Designing a minibinder against a sigma-70 region 2 domain protein

The target was an RNA polymerase sigma-70 region 2 domain-containing protein from Planctomycetota.

Target sequence: MLENKLLDPDQLTEAWDQHADRLLLIARSIGGPAEDAVQEAFIALASQKQLPDDPMAWLVKVTRHRLLQWRRSHLRRRARENNRTNVAWFACDIQLVDQKLDAKKITAALREIDSPGREIIVMHLWGGMTFDAIAKVVGGSRAKAHRNFQRGIETLKTKFSDIPKSATTSLVHEH

Starting binder sequence: MNIFDGDIKLLELLFDSFDNPEEKEAIAEFAEELARLAAKEGKLTEKNKERVERMKKIREELQ

Folding the sequences together gives this model.
């Protein structure tokens, strides 16, 4: 064991307790072996001499890099296991009502949003990250990250209008 | 922070982005059901309770 080379164990434990659940949600939004990538990110954090200035953003960047690397590999070989797991971003995976809107439909709509919009939505809403921090992770400006977020929300809005069988579909995009 | 937090935040964003009262009502109903479930599991934050109450109030004013 190397002296003075590793993060304080209490700091690592606190970072795990504070960030791991939300990091896993972000990892699942990217796709691939999300649990492994999260564990690898915390192993990498443990090798740091001090906590990064923004540990959540750092962890997301490392996790995302690993998962995108995995994805490029598997696109060449043919994707085999998509993220077909039934893990939903919405906590409620219960049939509350026989209604037009439920957690499964919203989760499916989120999956159809193109990267990086889907990831940015999850980073912001579930990850609690600012658009400045998101921009440092995905690249580009804060304004670009915000525009990609808004575009993703607009896509969800369109899909939500279809789900409730609303008469308002004809009113979309009047200008 | 818990998973319900992101869910209710998303519903609030969708609620605010729609002008149509029927769409707002559908979102508010879903948010109320999620809040009820979160409360049953002891996971409803004060912030999320306020978000849901805000949507309910606006929906009632639109009716």
């Amino acid at each position: 064991m190397l002296e003075n080379k590793l993060l304080d164990p209490d700091q690592l434990t606190e970072a795990w307790d504070q960030h791991a659940d939300r990091l896993l949600l972000i990892a699942r939004s990217i796709g691939g072996p999300a649990e492994d990538a999260v564990q690898e990110a915390f192993i990498a954090l443990a090798s740091q001499k001090q906590l990064p200035d923004d540990p959540m953003a750092w962890l997301v960047k490392v996790t995302r890099h690993r998962l995108l690397q995995w994805r490029r590999s598997h696109l060449r070989r043919r994707a085999r296991e998509n993220n077909r797991t039934n893990v939903a971003w919405f906590a409620c995976d219960i049939q509350l009502v026989d209604q037009k809107l439920d957690a499964k439909k919203i989760t499916a709509a989120l999956r159809e949003i193109d990267s990086p919009g889907r990831e940015i939505i999850v980073m912001h809403l579930w990850g609690g990250m600012t658009f400045d921090a998101i921009a440092k992770v995905v690249g580009g400006s804060r304004a670009k990250a915000h525009r990609n977020f808004q575009r993703g929300i607009e896509t969800l809005k369109t899909k939500f209008s279809d789900i409730p069988k609303s008469a308002t579909t004809s009113l979309v995009h009047e200008h | 922070m818990n998973i319900f937090d992101g869910d209710i935040k998303l519903l609030e964003l969708l609620f605010d982005s729609f002008d149509n009262p029927e769409e707002k009502e559908a979102i508010a109903e879903f948010a109320e059901e999620l809040a009820r479930l979160a409360a049953k599991e002891g996971k409803l934050t004060e912030k999320n309770k306020e978000r849901v109450e805000r949507m309910k109030k606006i929906r009632e004013e639109l009716q």

Binding was never measured, and every structure and outcome described here was predicted by computer.

1. The first round applied D7S, L13R, F18H and L34F to the starting design, which served as the baseline, and the variant scored below it. Binder Asp7 had hydrogen-bonded to target Trp126 and the Ala91 backbone, while binder Leu13, Phe18 and Leu34 had each rested on a target phenylalanine. The variant could not be placed reliably, but shortening the aspartate and making nonpolar contacts polar were plausible costs.

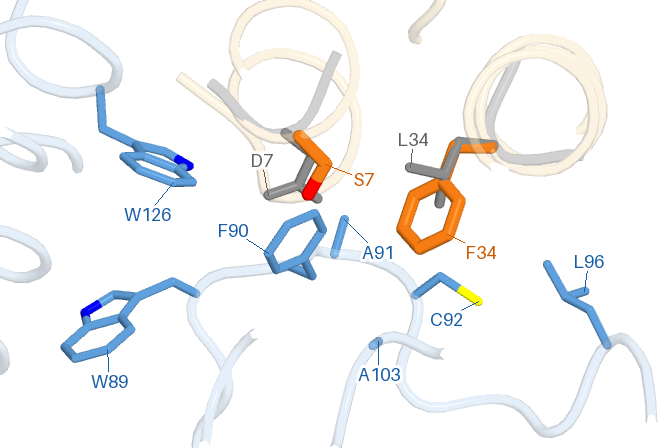
D7S and L34F overlaid on the earlier pose, with old side chains in gray, new ones in orange, and target residues, including Phe90, Ala91 and Trp126, in blue. The close-ups each come from a single predicted structure, whose polar contacts are dashed; only those that persist from model to model count as bonds in the text.

2. The mutations G6F, L13M, A26R and L34R were predicted to be deleterious. In the baseline, binder Leu34 lay against target Phe90 and Cys92, and binder Gly6 grazed target Leu125 and Trp126. No trustworthy arrangement emerged, so crowding by the new ring or an ill-placed charge remained only possible explanations.

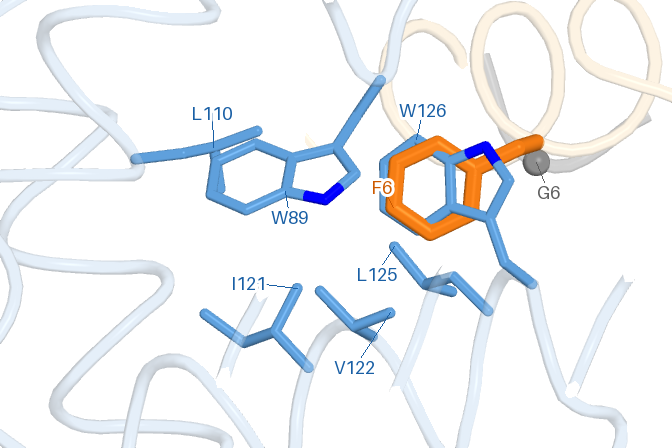
G6F overlaid on the earlier pose, near target Leu125 and Trp126.

3. Together, I3L, D7T, F30I and L37E were predicted to be beneficial, and the variant became the baseline. The binder shifted, its residue 3 moving from target Ala91 to Leu25 while keeping a backbone hydrogen bond to target Trp126, and binder Leu14 reached target Lys157. Yet binder position 7 gave up its hydrogen bonds, and positions 30 and 37 their packing. The contacts alone did not explain the gain.

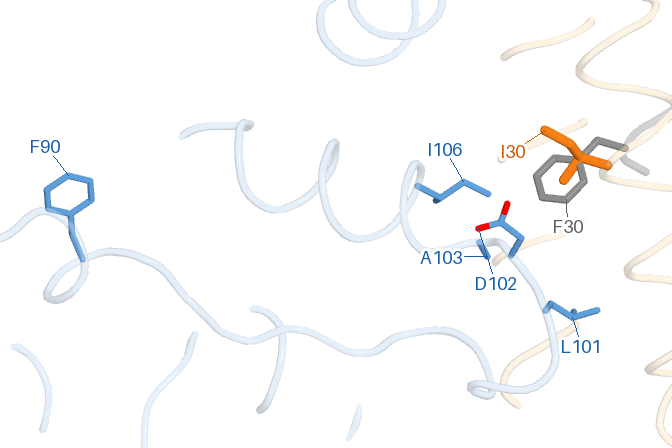
F30I beside target Leu101, Asp102, Ala103 and Ile106.

4. With L3F, K9M, L10K and E23L, the design was far less likely to bind, by the model. Binder Leu10 had nestled among target Leu125, Trp126 and Leu156, and binder Glu23 had hydrogen-bonded to target Ser161. Burying lysine among nonpolar groups is costly, which made L10K a suspect, although it was not tested alone and the variant's placement was uncertain.

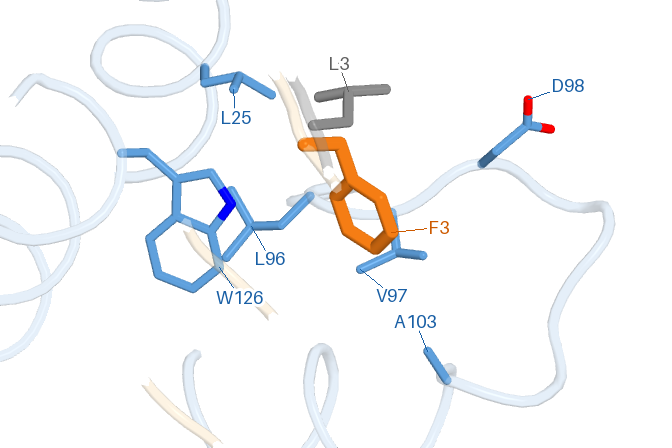
L3F overlaid on the earlier pose, near target Leu25 and Trp126.

5. The pair G6P and E33Q was expected to hurt. Binder Pro6 settled against target Trp126 and binder Gln33 against target Leu101, but the binder moved. Its Leu3 lost the backbone hydrogen bond to target Trp126, and its Leu14 and Phe18 left target Lys157 and Phe160, respectively. Proline lacks a backbone amide hydrogen and may have distorted the first helix.

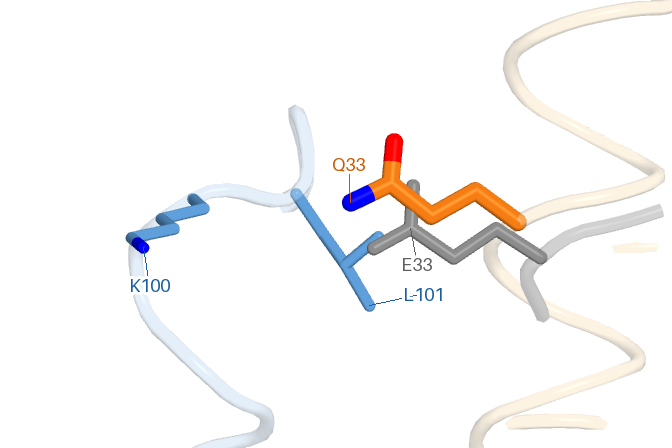
E33Q beside target Lys100 and Leu101.

6. A variant carrying G6A, T7Q, I30F and L34F scored far below the baseline. These binder positions had touched the target lightly at most, and the new complex was too uncertain to interpret. Every replacement was larger, so crowding was a reasonable guess.

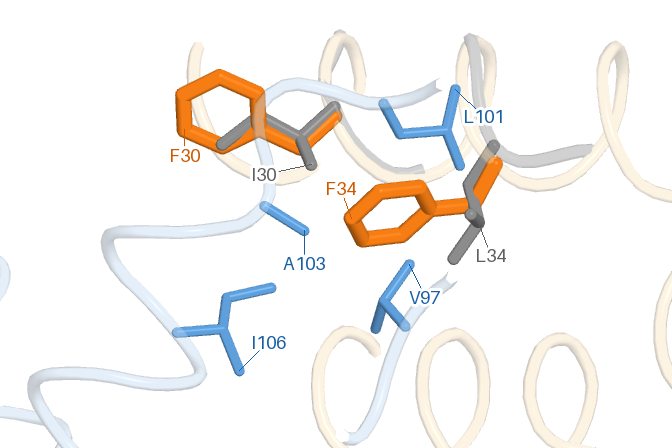
I30F and L34F overlaid on the earlier pose, near target Val97, Leu101 and Ile106.

7. Combining N2Y, L13R, F18H and L34V was predicted to destabilize the complex. The binder repositioned, bringing its Tyr2 against target Asp21 and Arg22 and its Leu11 against target Phe160. However, binder Arg13 kept target Phe149 but lost Leu125, and binder His18 hydrogen-bonded to the target Lys157 backbone but lost Phe160. The new contacts apparently did not repay the losses.

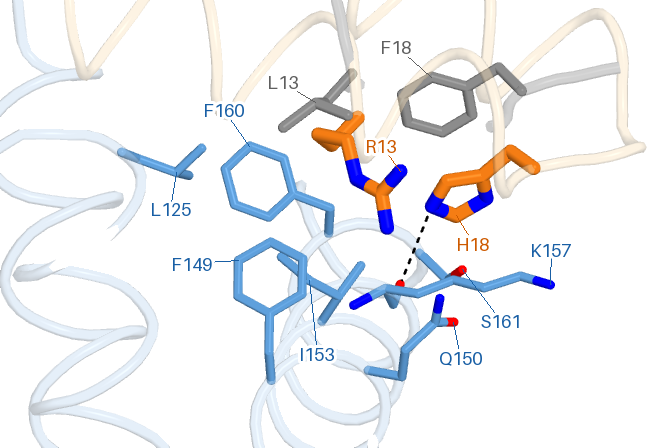
F18H and L13R with target Leu125, Phe149, Lys157 and Phe160.

8. The set T7V, L14M, E23Q and E37F was predicted to be strongly deleterious. Binder Leu14 had sat against target Leu156 and Lys157, and binder Glu23 had bonded to target Ser161. A more flexible methionine or an uncharged glutamine may have served less well there, but no dependable structure was available to show it.

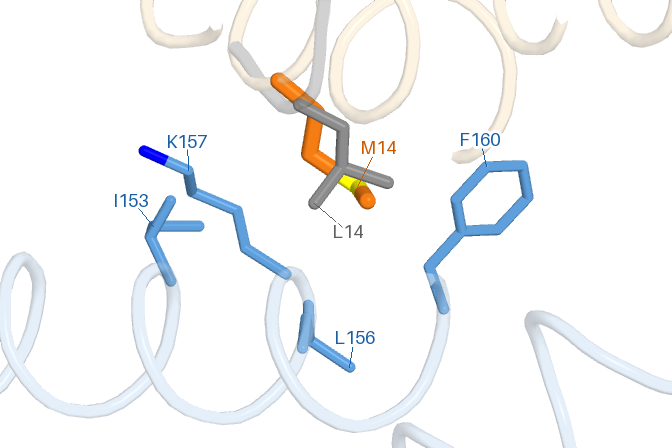
L14M among target Ile153, Leu156, Lys157 and Phe160.

9. After F18L and E37S, the design scored below the baseline. Binder position 37 had no lasting contact in either form, whereas binder Leu18 kept target Lys157 but no longer reached Phe160. This suggested that hydrophobicity alone was insufficient at position 18, and that the large nonpolar ring mattered.

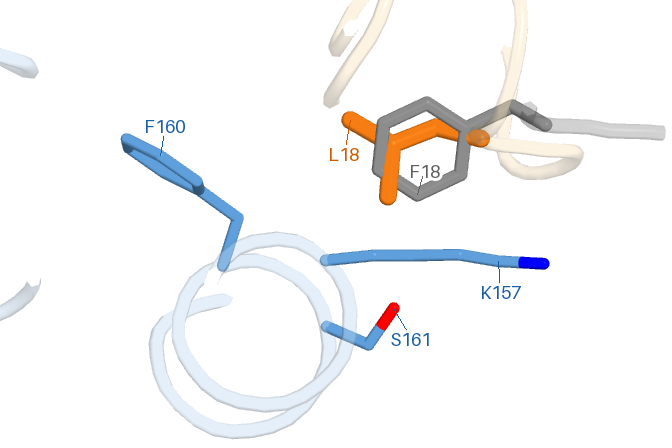
F18L beside target Lys157, Phe160 and Ser161.

10. G6A and L44V were expected to hurt considerably. Binder Gly6 had just brushed target Leu125 and Trp126, and binder Leu44, in a loop, had made no persistent contact. The variant could not be positioned with confidence. Every design that replaced Gly6 had fared worse, hinting at little room for a side chain, though a change in the loop could also have been responsible.

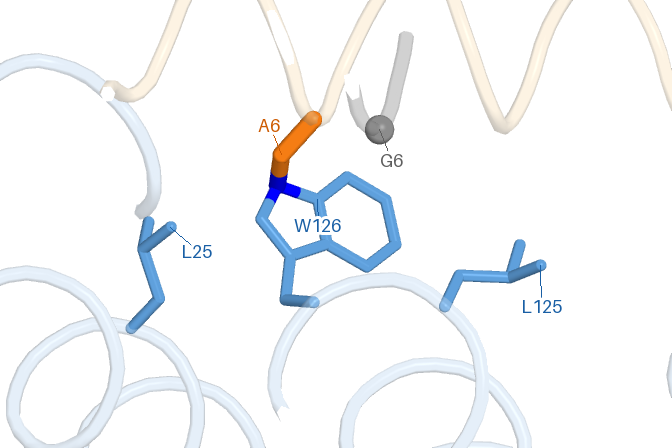
G6A near target Leu25, Leu125 and Trp126.

11. The mutations M1P and L13T were predicted to stabilize the complex, and both were carried forward. Binder residue 1 exchanged target Arg22 and Trp126 for Asp21, while binder Thr13 kept target Phe149 and exchanged Leu125 for Ile153. Binder Thr7 and Leu34 also gained packing against target Thr107 and Ala103, respectively. The compact threonine may have let the helices sit closer, but its share could not be separated from the proline's.

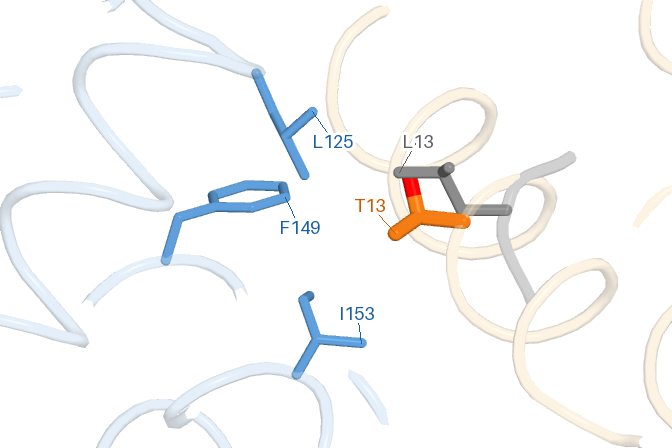
L13T beside target Leu125, Phe149 and Ile153.

12. Introducing P1N, D5S, L10K and E33M made binding much less likely, by the model. Binder Leu10 had been surrounded by target Ile106, Leu125, Trp126 and Leu156, while the other mutated positions were less engaged. No reliable complex resulted. As in round 4, a charge in this hydrophobic site was the most plausible cause.

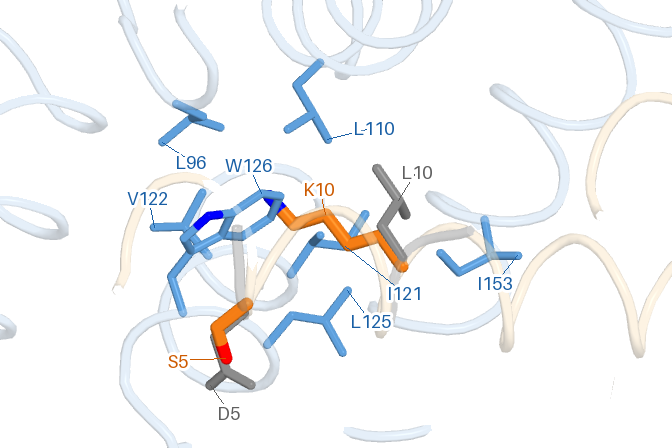
L10K and D5S overlaid on the earlier pose, near target Leu110, Leu125 and Trp126.

13. The combination S17A, E25R, E29A and I30A was predicted to be neutral and was not kept. Binder Ala17 retained the hydrogen bond to target Lys157, which ran through the backbone, but lost its packing there. Binder Ala30 fell away from target Asp102 and Ala103, and binder positions 25 and 29 stayed off the interface. New contacts of binder Pro1 with target Leu25 and binder Leu3 with target Phe90 may have offset the losses.

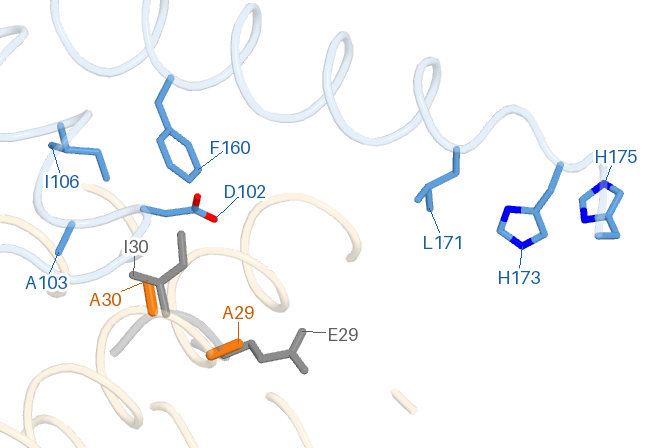
I30A and E29A with target Asp102, Ala103, Ile106 and Phe160.

14. With E25R, I27V, K40R and E61A, the design scored above the baseline and replaced it. Binder Val27 rested on target Phe160 just as isoleucine had, and the other mutated residues made no sustained contact before or after. The contacts left the gain unexplained, although a better fit of valine or the more positive net charge might have contributed.

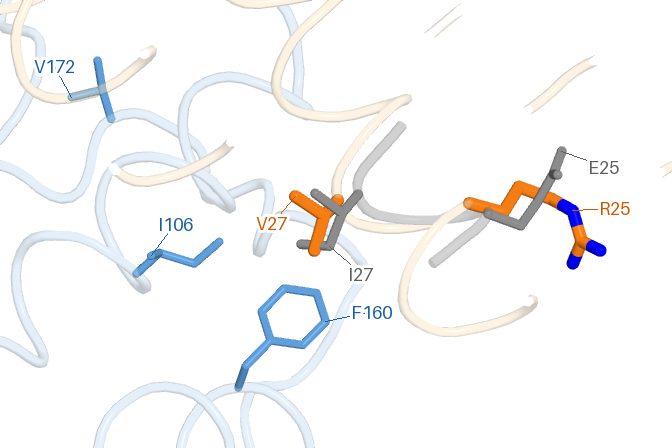
I27V and E25R with target Ile106, Phe160 and Val172.

15. L3A, T13I, L34R and E41K were predicted to destabilize the complex greatly. Binder Ala3 made a backbone hydrogen bond to target Trp126 but lacked leucine's packing against target Leu25 and Phe90. In the shifted complex, binder Ile13 added target Leu125, while binder Arg34 and Lys41 only skimmed the surface. Removing a hydrophobic anchor at position 3 was one likely contributor.

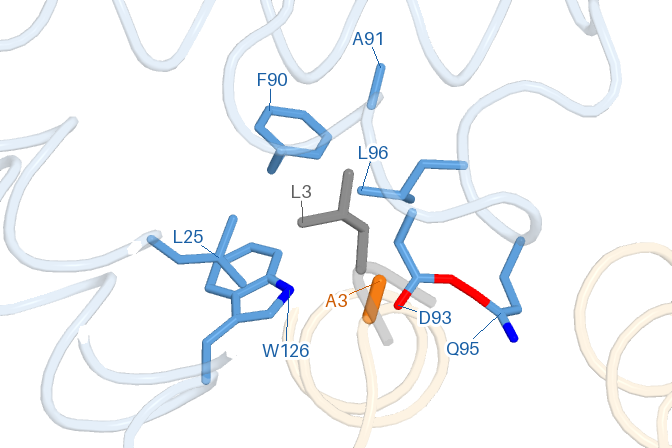
L3A near target Leu25, Phe90 and Trp126.

16. The variant with F4W, F18I, E33A and E37F scored far below the baseline. As the binder moved, its Trp4 met target Cys92 and its Phe37 met target Leu96 and Val97. Meanwhile, binder residues 17, 18 and 33 lost their packing against target Lys157, Phe160 and Gln99, respectively. Aromatic contacts on the target's loop seemed a poor substitute.

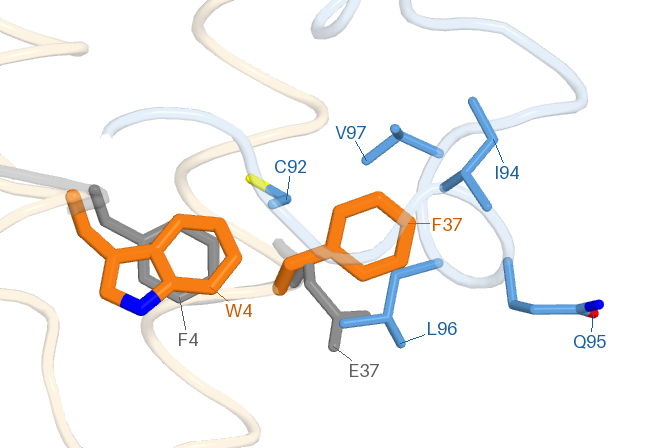
E37F and F4W beside target Cys92, Leu96 and Val97.

17. Taken together, P1D, D5E, L14Y and L34F were expected to hurt badly. Of the residues replaced, only binder Leu14 had been firmly engaged, against target Leu156 and Lys157. Without a credible structure the cause stayed open, but this round and round 8 were both consistent with a site suited to leucine's shape.

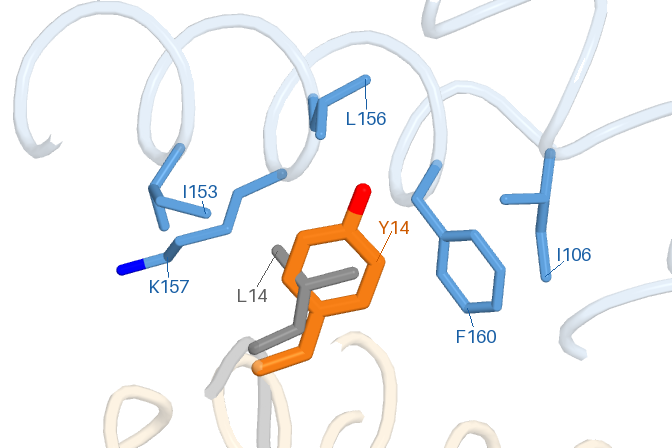
L14Y among target Ile153, Leu156, Lys157 and Phe160.

18. The pair F18K and E41G was predicted to be highly deleterious. Binder Lys18 hydrogen-bonded to the target Lys157 backbone but gave up the ring's packing against target Lys157 and Phe160. The binder shifted, and although its Leu14 reached Phe160, its Glu23, Val27 and Ile30 parted from target Ser161, Phe160 and Asp102, respectively. Losing Phe18 probably unsettled this cluster, though glycine at the noncontacting position 41 could also have weakened the second helix.

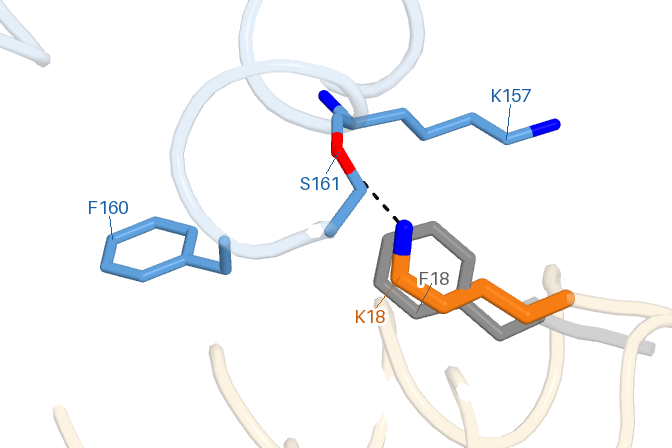
F18K beside target Lys157, Phe160 and Ser161.

19. By the model, V27F and E33L left the design far less likely to bind. Binder Phe27 still touched target Phe160, but binder Phe18 no longer did, and binder Leu33 lost target Gln99. The shift also separated binder Glu23 from target Ser161 and moved binder Ile30 from target Asp102 to Leu101, while binder Pro1 gained target Leu25. The bulky new ring may have displaced Phe18.

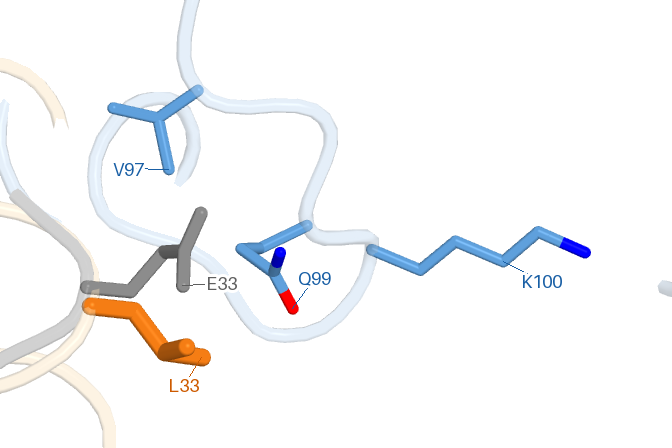
E33L near target Val97, Gln99 and Lys100.

The best design came from round 14 and scored far above the start. It carried M1P, I3L, D7T, L13T, E25R, I27V, F30I, L37E, K40R and E61A.

Final binder sequence: PNLFDGTIKLLETLFDSFDNPEEKRAVAEIAEELAREAAREGKLTEKNKERVERMKKIREALQ

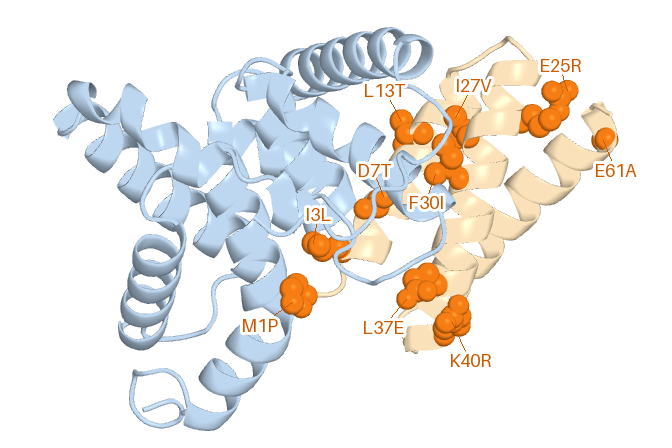
The final complex, with the target in pale blue, the binder in pale orange, and side chains that differ from the start as orange spheres.

The predictions favored a binder whose first helix laid leucines along the target's nonpolar surface: Leu3 against target Leu25 and Phe90, Leu10 against target Leu125, Trp126 and Leu156, and Leu14 against target Leu156 and Lys157. Compact residues lay between them, with Thr7 on target Thr107 and Thr13 on target Phe149 and Ile153. In the following loop, a nonpolar aromatic ring was preferred at position 18, sharing target Phe160 with the binder's aliphatic Ala26, Val27 and Ile30. Polar binder residues completed the interface: Lys9 hydrogen-bonded to the target Leu125 backbone, Ser17 through its backbone to target Lys157, and Glu23 to target Ser161, while Glu33 lay against target Gln99.

The predictions disfavored binders with lysine at position 10, alanine or phenylalanine at position 3, a bulky ring at position 27, or any tested replacement of Gly6, Leu14, Phe18, Glu33 or Leu34. Because mutations always came in groups, each of these preferences was an inference. On the whole, keeping the leucine packing and the cluster around target Phe160 was favored over adding large side chains in exchange for new contacts.